# Tuning a nanobody against the GOLD domain of TMED1

The target is the GOLD domain of transmembrane emp24 domain-containing protein 1 (TMED1) from Pongo abelii.

Target sequence: KQCFYQSAPANASLETEYQVIGGAGLDVDFTLESPQGVLLVSESRKADGVHTVEPTEAGDYKLCFDNSFSTISEKLVFFELIF

Starting nanobody, numbered sequentially along the chain: QVQLVESGGGLVQAGGSLRLSCAASRYIENIYFTAWFRRAPGKEREFVAAIVRSDDSTYYADSVKGRFTISRDHAKNTVSLQMNSLRPEDTAVYYCAIQSLYYYGGGLYQRVYWGQGTRVTVSA

Computed backbone of the complex, before any changes:
């Protein structure tokens, strides 16, 4: 499991995109949490996803990619955050 | 501001070859991997190939395996995509992207750098 943060201003639009580009099965578990710890997105065993948070809360959003459902080595995931 | 610059695109007949290059306008810290994507007219952007900075491991979309080779020039710190046996369906604008990771305030953050794209046209 690997988590990343993205700082956001209040009242903005945050688009998150991810795509698994390497690793067995080409899928991962994905979560997105608000700065307040609210779980906004939870997806299991997906190859890609696009999600928009609007309006944002001020603070750090937390994105996590988890492949613990697989006993195979790491996945390579491309992800991007766009305001 | 860092910009990526692609070069090497152009017009080529089917069966031909092109070599694309990607260079950064200045140093990018903590590169995780460099990737090529492409966008054909009226289609969504699709992944083409990637090379991981730490060990030069490579990944390819099924549609290009065996025909395209991604490589890194350690001396010039550039990434290239050698495209052989080109087909008309390879026609697209090709973009390079770098995903880097960095620590700030105790957290792990990421940044993606994109190029402006280079056009590849493969005629029948």
């Amino acid at each position: 499991k690997q988590c990343f943060y993205q700082s956001a201003p209040a009242n903005a639009s945050l688009e998150t995109e991810y795509q698994v580009i390497g690793g067995a099965g080409l899928d991962v578990d994905f979560t997105l949490e608000s700065p307040q710890g609210v779980l906004l997105v939870s997806e299991s065993r997906k190859a890609d996803g696009v999600h928009t948070v609007e309006p944002t809360e001020a603070g750090d959003y937390k994105l996590c990619f988890d492949n613990s459902f697989s006993t195979i080595s790491e996945k390579l995931v491309f992800f991007e955050l766009i305001f | 501001q860092v910009q990526l610059v692609e070069s090497g695109g152009g017009l080529v007949q089917a069966g031909g070859s092109l070599r694309l290059s990607c260079a950064a306008s200045r140093y990018i810290e903590n590169i995780y991997f460099t990737a090529w994507f492409r966008r054909a007219p009226g289609k969504e952007r699709e992944f083409v190939a990637a090379i991981v900075r730490s060990d030069d491991s490579t990944y390819y979309a099924d549609s290009v395996k065996g025909r395209f080779t991604i490589s890194r020039d350690h001396a010039k710190n550039t990434v290239s995509l050698q495209m052989n046996s080109l087909r008309p369906e390879d026609t697209a604008v090709y973009y390079c992207a770098i995903q880097s990771l960095y620590y700030y305030g105790g957290g792990l953050y990421q940044r993606v750098y994109w190029g402006q794209g280079t056009r590849v046209t493969v005629s029948a």

All structures and binding effects here are computed predictions, not measurements.

## CDR3 along the target's N-terminal strand

Q: The nanobody's Tyr109 lies against target Tyr5 and Gln6 and hydrogen-bonds to target Asp60. Would Tyr109→Ile be predicted to mature affinity?

A: No, predicted affinity erodes slightly, so the starting design remains the current lead. Isoleucine only grazes target Tyr5, and its side chain cannot form a hydrogen bond. The lost ring and hydroxyl probably account for the dip.

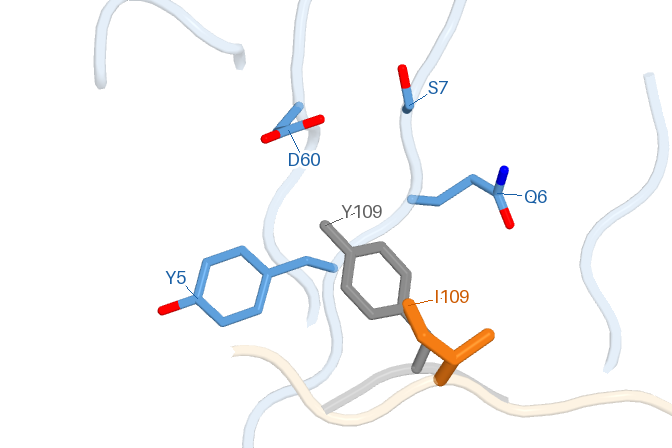
Tyr109→Ile, with the old side chain in gray, the new one in orange, and target Tyr5, Gln6, Ser7 and Asp60 in blue. The close-ups each come from a single predicted structure, whose polar contacts are dashed; some don't hold up in repeat predictions, and the text doesn't count them.

Q: Binder Leu101 rests on target Phe4. What is the expected binding outcome of Leu101→Asn relative to the current lead?

A: Binding is likely a little improved, and this design becomes the lead. Asparagine still meets target Phe4, while binder Gln110 gains contact with that ring and a hydrogen bond to the target's Phe79 backbone. A compact polar residue may help the surrounding loop settle.

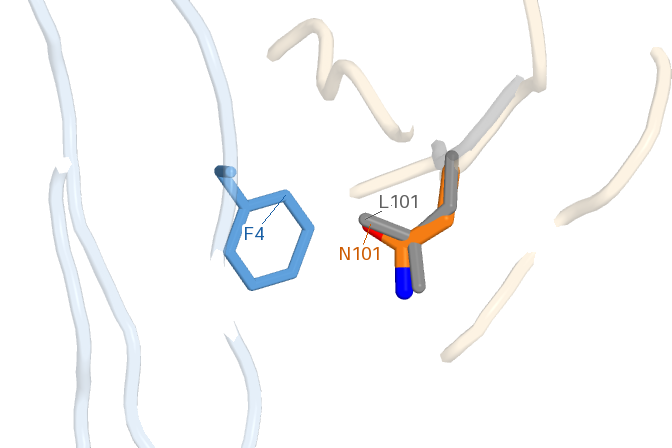
Leu101→Asn beside target Phe4.

Q: Binder Gly107 just brushes target Tyr5, while binder Gln110 contacts target Phe4 and Phe79 and bonds to the latter's backbone. How does Gly107→Arg/Gln110→Asn stack up against the current lead on binding?

A: It is predicted to be ahead, and both mutations are carried forward. Arg107 lies along target Tyr5 and forms a salt bridge with target Asp60. Asn110 touches target Phe79 and Leu81 and pairs backbone to backbone with target Tyr5. Arginine's long, positively charged side chain plausibly suits a ring beside an acid, but either mutation could supply the gain.

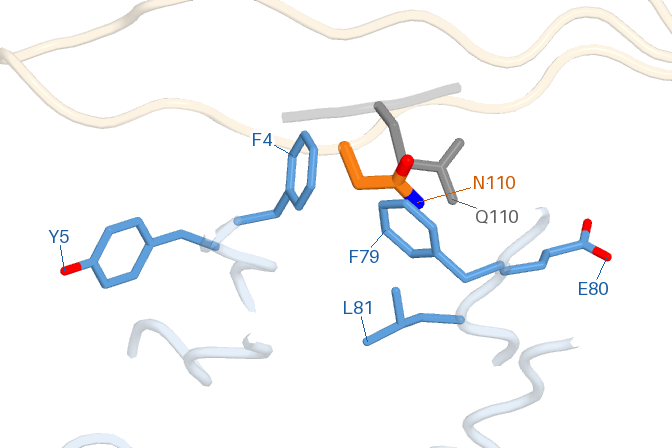
Gln110→Asn among target Phe4, Tyr5, Phe79, Glu80 and Leu81.

Q: Binder Leu108 covers target Phe4 and shares a main-chain hydrogen bond with target Tyr5; binder Val112 sits against target Phe78 and Glu80. Would Leu108→Ile/Val112→Lys count as affinity-maturing?

A: No, it erodes predicted affinity. Both positions keep their partners, and Lys112 adds a bond to the target's Phe79 backbone, though binder Asn110 loses its backbone pairing. The contacts do not clearly explain the decline.

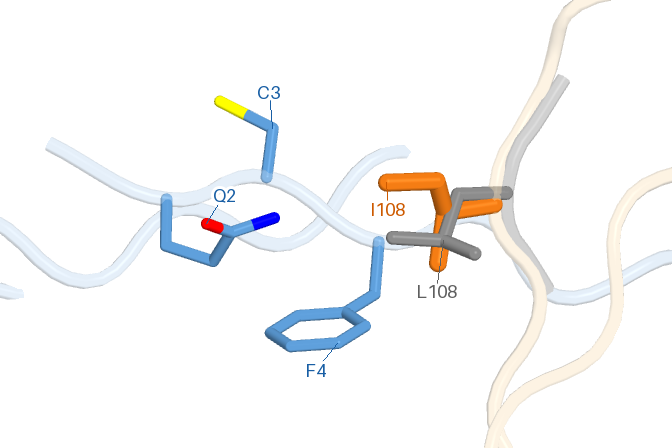
Leu108→Ile near target Gln2, Cys3 and Phe4.

Q: Binder Ser100 and Tyr104 have no lasting contact with the target. What binding outcome is expected from Ser100→Ala/Tyr104→Ser?

A: Binding is likely comparable to the current lead, which is retained. Neither replacement engages the target, which probably explains the tolerance. Binder Asn110 again loses its backbone pairing with target Tyr5, so that bond seems dispensable.

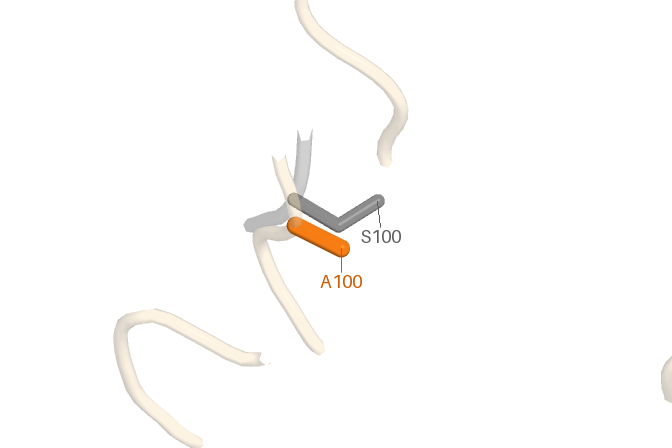
Ser100→Ala, with no target residue close enough to be drawn.

## Around the strand from target Leu76 to Phe79

Q: In CDR1, Tyr32 leans on target Leu76, and Phe33 spans target Ile21, Leu76, Val77 and Phe78. How does Tyr32→Val/Phe33→Tyr compare with the current lead?

A: It is roughly level in predicted binding and is not adopted. Val32 falls out of contact. Tyr33 keeps most of the hydrophobic patch and hydrogen-bonds to the target's Phe78 backbone. The gains and losses may cancel, or each may simply be small.

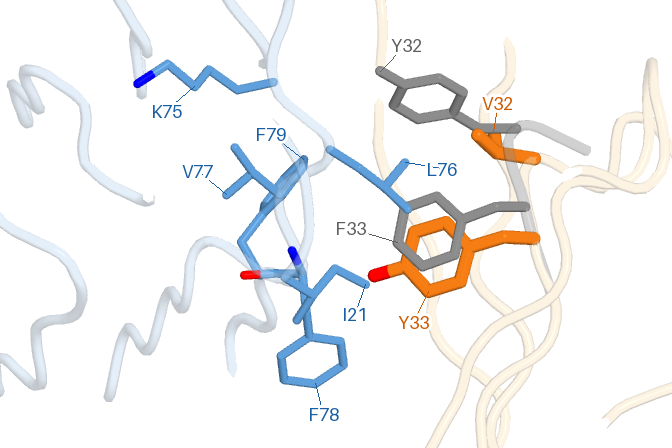
Tyr32→Val/Phe33→Tyr with target Ile21, Lys75, Leu76, Val77, Phe78 and Phe79.

Q: Binder Arg107 engages target Tyr5 and Asp60, and binder Asn110 meets target Phe79, Leu81 and the Tyr5 backbone. Would Arg107→Tyr/Asn110→Gln mature affinity?

A: No, computed affinity stays flat. Tyr107 keeps target Tyr5, but both the salt bridge and binder Tyr109's hydrogen bond to target Asp60 disappear. Gln110 recovers its earlier hold on target Phe4 and the Phe79 backbone. Either the salt bridge contributes modestly or the new contacts compensate.

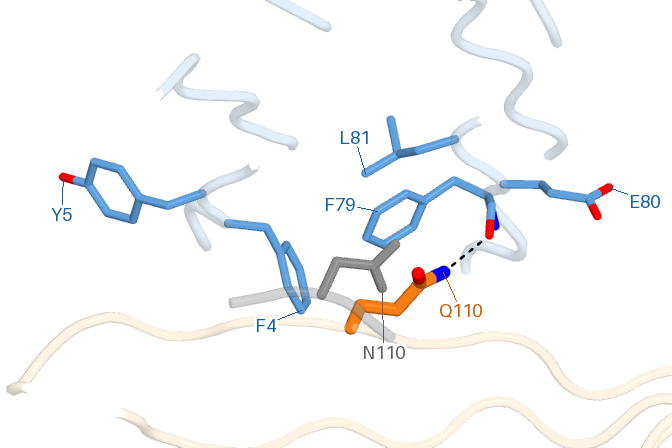
Asn110→Gln among target Phe4, Tyr5, Phe79, Glu80 and Leu81.

Q: Binder Gln99 touches target Phe79 and hydrogen-bonds to its backbone. What is Gln99→Met expected to do to binding?

A: Binding is likely comparable, leaving the current lead in place. Methionine gives up the hydrogen bond and nestles against target Phe78 and Phe79. A flexible nonpolar chain suits aromatic neighbours, so the exchange may be about even.

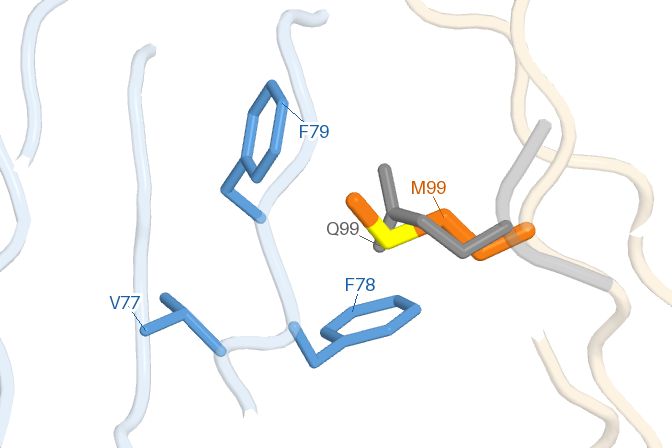
Gln99→Met beside target Val77, Phe78 and Phe79.

## Around target Phe4, Tyr5 and Asp60

Q: Binder Asn101 contacts target Phe4, and binder Arg107 reaches across target Tyr5 to Asp60. How does Asn101→Glu/Arg107→Thr stack up against the current lead?

A: It falls behind in predicted binding. The new residues still touch their respective rings, but the salt bridge is gone. Removing a positive charge while adding a negative one may be unfavorable against a face carrying target Asp60 and Glu80, though neither mutation is tested alone.

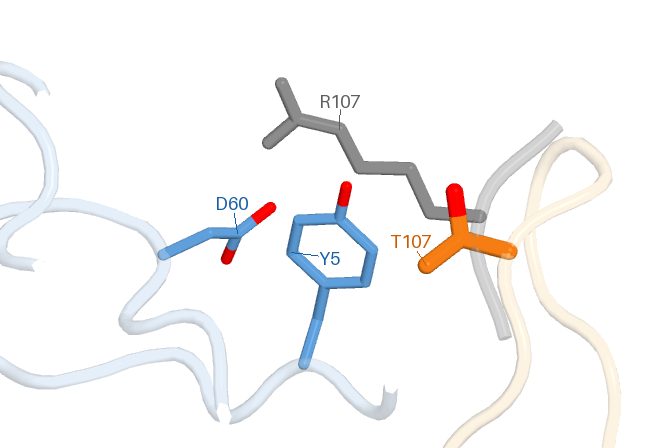
Arg107→Thr with target Tyr5 and Asp60.

Q: In CDR2, Tyr59 lies over target Gly22 and Leu76; in CDR3, Asn110 meets target Phe79, Leu81 and the Tyr5 backbone. Would Tyr59→Phe/Asn110→Ile be an affinity-maturing change?

A: No, modelled affinity slips slightly. Phe59 keeps the same neighbours, while Ile110 touches target Phe4 and Phe79 without hydrogen bonding. Binder Trp114 also loses its bond to target Glu80. Position 110 may prefer an amide beside exposed target backbone, but the missing hydroxyl at 59 could also matter.

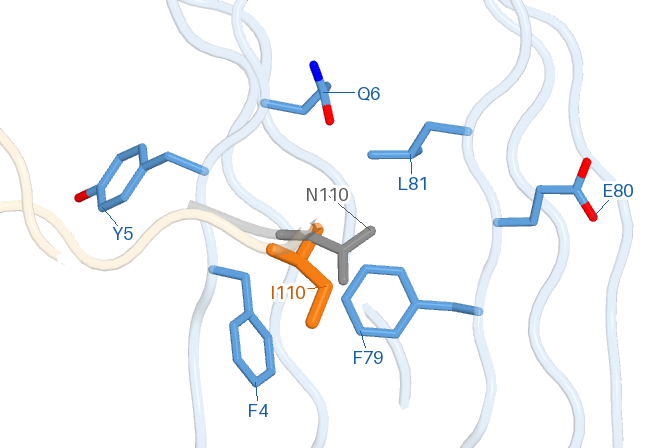
Asn110→Ile among target Phe4, Tyr5, Gln6, Phe79, Glu80 and Leu81.

Q: With binder Asn101 on target Phe4 and binder Arg107 on target Tyr5 and Asp60, what is the expected outcome of Asn101→Gln/Arg107→Tyr?

A: Binding is likely comparable to the current lead, so neither mutation is kept. Gln101 holds target Phe4 and Tyr107 holds target Tyr5, while the bonds to target Asp60 vanish. Tyrosine at 107 again appears in a level design, suggesting that ring contact can stand in for the charge pair.

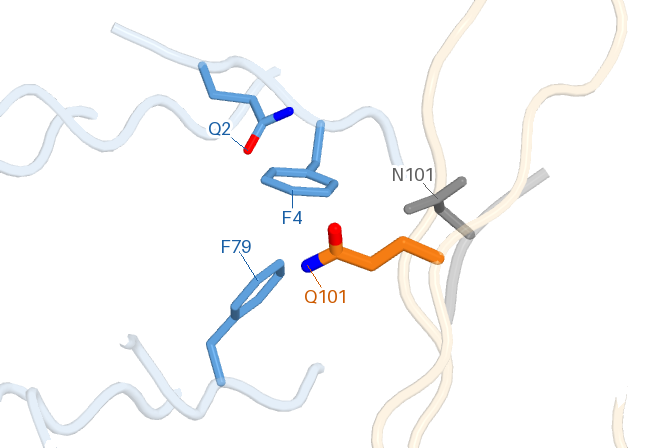
Asn101→Gln near target Gln2, Phe4 and Phe79.

Q: Binder Arg107 contacts target Tyr5 and Asp60, and its neighbour Leu108 holds target Phe4 and the Tyr5 backbone. Where does Arg107→Trp/Leu108→Tyr stand against the current lead?

A: It is predicted to be behind. Trp107 touches target Tyr5 and Tyr108 preserves leucine's contacts, but binder positions 107 and 109 both let go of target Asp60. The Tyr107 designs tolerate that loss, so the added bulk of adjacent large rings may contribute here.

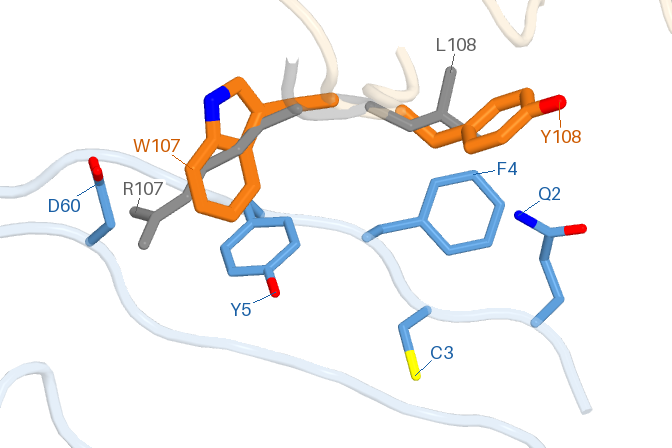
Arg107→Trp/Leu108→Tyr with target Gln2, Cys3, Phe4, Tyr5 and Asp60.

## The hydrophobic patches at target Leu76 and Phe4

Q: Binder Phe33 fits against target Ile21, Leu76, Val77 and Phe78. Would Phe33→Ala mature affinity?

A: No, predicted affinity stays flat, and Phe33 is retained. Alanine makes no stable contact, and the nanobody shifts: its framework Phe37 and Phe47 leave target Phe78 and Ile21, while its Tyr32 hydrogen-bonds to target Glu74 and the Leu76 backbone. The new arrangement may compensate, so a level result does not show that the ring is idle.

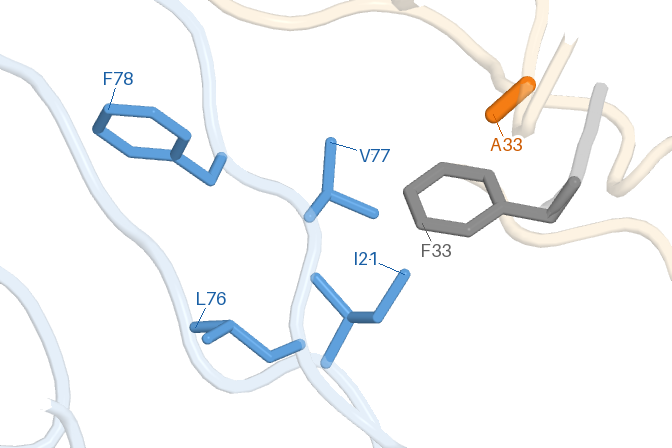
Phe33→Ala facing target Ile21, Leu76, Val77 and Phe78.

Q: Binder Asn101 sits on target Phe4, whereas binder Arg111 has no consistent target partner. What binding outcome is expected from Asn101→His/Arg111→Gln?

A: Binding is likely improved, and this design becomes the current lead. His101 stays on target Phe4, and Gln111 remains out of contact. Binder Gln99 gains a bond to the target's Val77 backbone, and binder Leu108 and Tyr109 reach target Gln2 and Gln6, respectively. Histidine's small polar ring may suit the phenyl ring opposite, but an indirect effect of Gln111 is also possible.

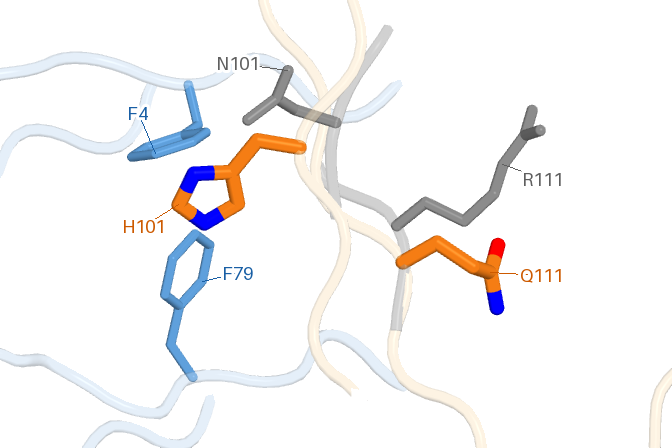
Asn101→His/Arg111→Gln with target Phe4 and Phe79.

Q: In CDR2, Val52 touches target Leu76; binder Tyr109 lies against target Tyr5, Gln6 and Asp60, hydrogen-bonding to the last. How does Val52→Leu/Tyr109→Ile measure up to the current lead?

A: It is roughly level in computed binding and is set aside. Leu52 keeps target Leu76, and Ile109 retains only target Tyr5. Tyr109→Ile alone carries a slight cost in the starting design, which Leu52 or the altered CDR3 may cushion here.

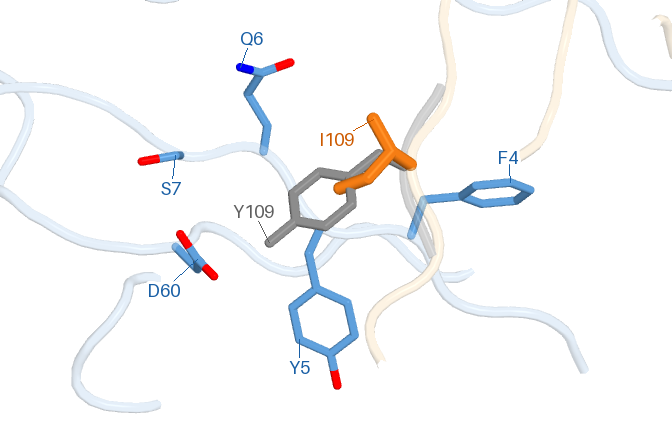
Tyr109→Ile near target Phe4, Tyr5, Gln6, Ser7 and Asp60.

Q: Binder Val52 rests on target Leu76, and binder Tyr103 makes no persistent contact. Would Val52→Leu/Tyr103→Asp count as affinity-maturing?

A: No, it erodes predicted affinity. Leu52 still meets target Leu76 and Asp103 finds no partner, but binder His101 leaves target Phe4 and binder Tyr32 moves onto it. Since Leu52 also appears in the preceding, level design, suspicion falls on aspartate, whose charge or effect on loop shape could matter without direct contact. No design isolates it, however.

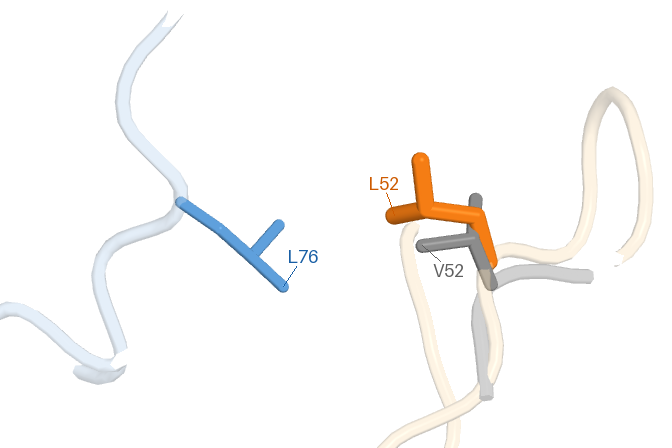
Val52→Leu beside target Leu76.

Q: Binder Leu108 contacts target Gln2 and Phe4 and pairs with the target's Tyr5 backbone. What is the expected outcome of Leu108→Trp?

A: Binding is likely comparable to the current lead, so leucine stays. Tryptophan loses target Gln2 but keeps target Phe4 and the main-chain bond. That bond survives every substitution tried here, presumably because it needs no particular side chain, and a large ring at 108 alone seems acceptable.

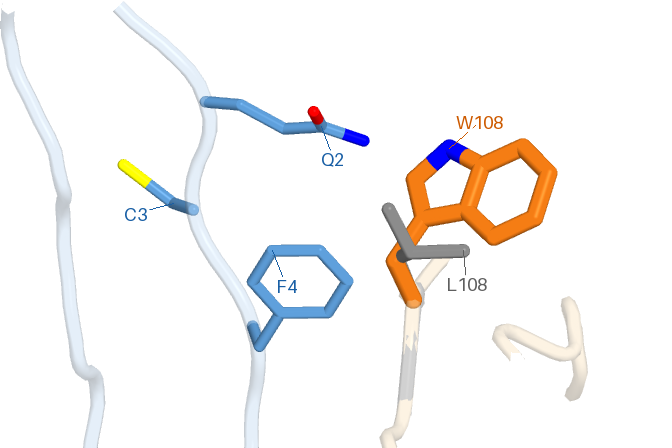
Leu108→Trp near target Gln2, Cys3 and Phe4.

Q: Binder Tyr32 leans on target Leu76. How does Tyr32→Val on its own stack up against the current lead?

A: It is predicted to be roughly level and is not kept. The shorter valine scarcely reaches target Leu76, and other contacts are unchanged. Together with the earlier CDR1 pair, this suggests that the ring at 32 adds little.

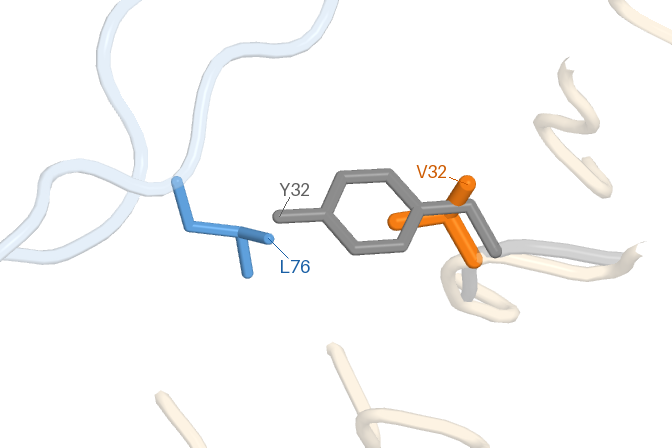
Tyr32→Val beside target Leu76.

Q: Binder His101 lies against target Phe4. Would His101→Tyr mature affinity?

A: No, it probably erodes predicted affinity, and histidine stays. Tyr101 has no stable hold on the target, binder Tyr32 moves from target Leu76 to Phe4, and binder Gln99 loses its bond to the target's Val77 backbone. Tyrosine may be too large for a spot where all the smaller residues tried make contact.

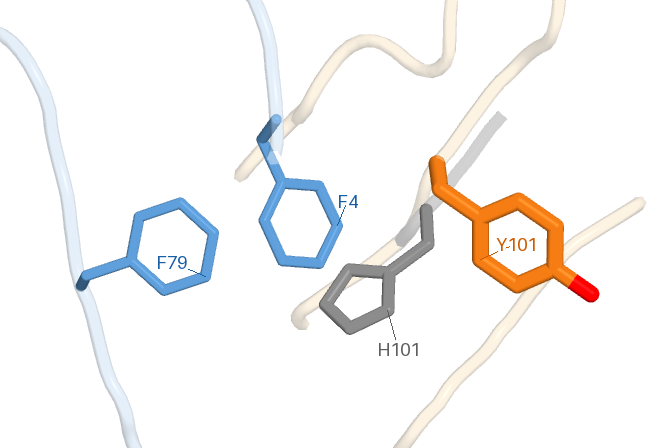
His101→Tyr with target Phe4 and Phe79.

## The whole interface

The best design overall carries Leu101→His/Gly107→Arg/Gln110→Asn/Arg111→Gln, all in CDR3. It is predicted to bind far better than the starting nanobody, with moderate confidence in the modelled interface.

Final sequence: QVQLVESGGGLVQAGGSLRLSCAASRYIENIYFTAWFRRAPGKEREFVAAIVRSDDSTYYADSVKGRFTISRDHAKNTVSLQMNSLRPEDTAVYYCAIQSHYYYGGRLYNQVYWGQGTRVTVSA

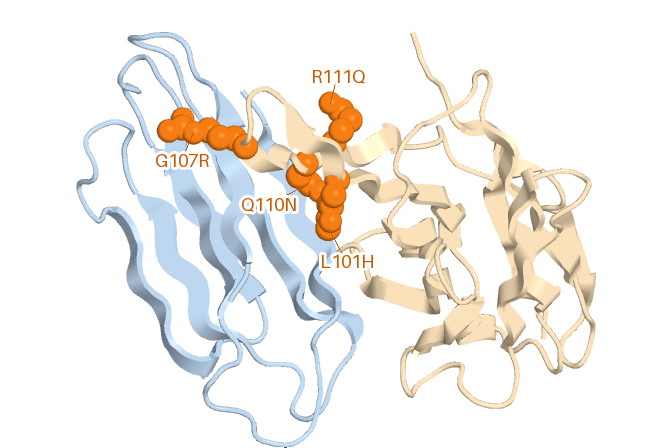
The final complex, with the target in pale blue, the binder in pale orange and the side chains that differ from the start as orange spheres.

The predictions favor a CDR3 that runs along the target's N-terminal strand, with binder position 108 covering target Phe4 and pairing with the Tyr5 backbone. Leucine or tryptophan serves there. They favor a compact polar residue at binder 101, such as histidine or asparagine, and an amide at 110 beside target Phe79. Binder Arg107 and Tyr109 suit target Tyr5 and Asp60, although designs with tyrosine at 107 keep pace without the salt bridge.

The rest of the modelled interface sets binder Phe33, Phe37, Phe47, Val52 and Tyr59 against the hydrophobic patch of target Ile21, Leu76 and Phe78. Binder Val112 and Trp114 cover target Phe78 and Glu80, binder Gln99 bonds to the same strand's backbone, and binder Arg45 pairs with target Glu17. Valine at binder 32 and methionine at 99 are tolerated, while removing the ring at 33 shifts the pose without a predicted gain.

On the binder, the predictions lean against tyrosine at 101 and, mildly, isoleucine at 109. They also disfavor the pairs Ile108/Lys112 and Trp107/Tyr108, slightly disfavor Phe59/Ile110, and count against both designs that add an acid to CDR3, though these paired changes leave the responsible residue uncertain.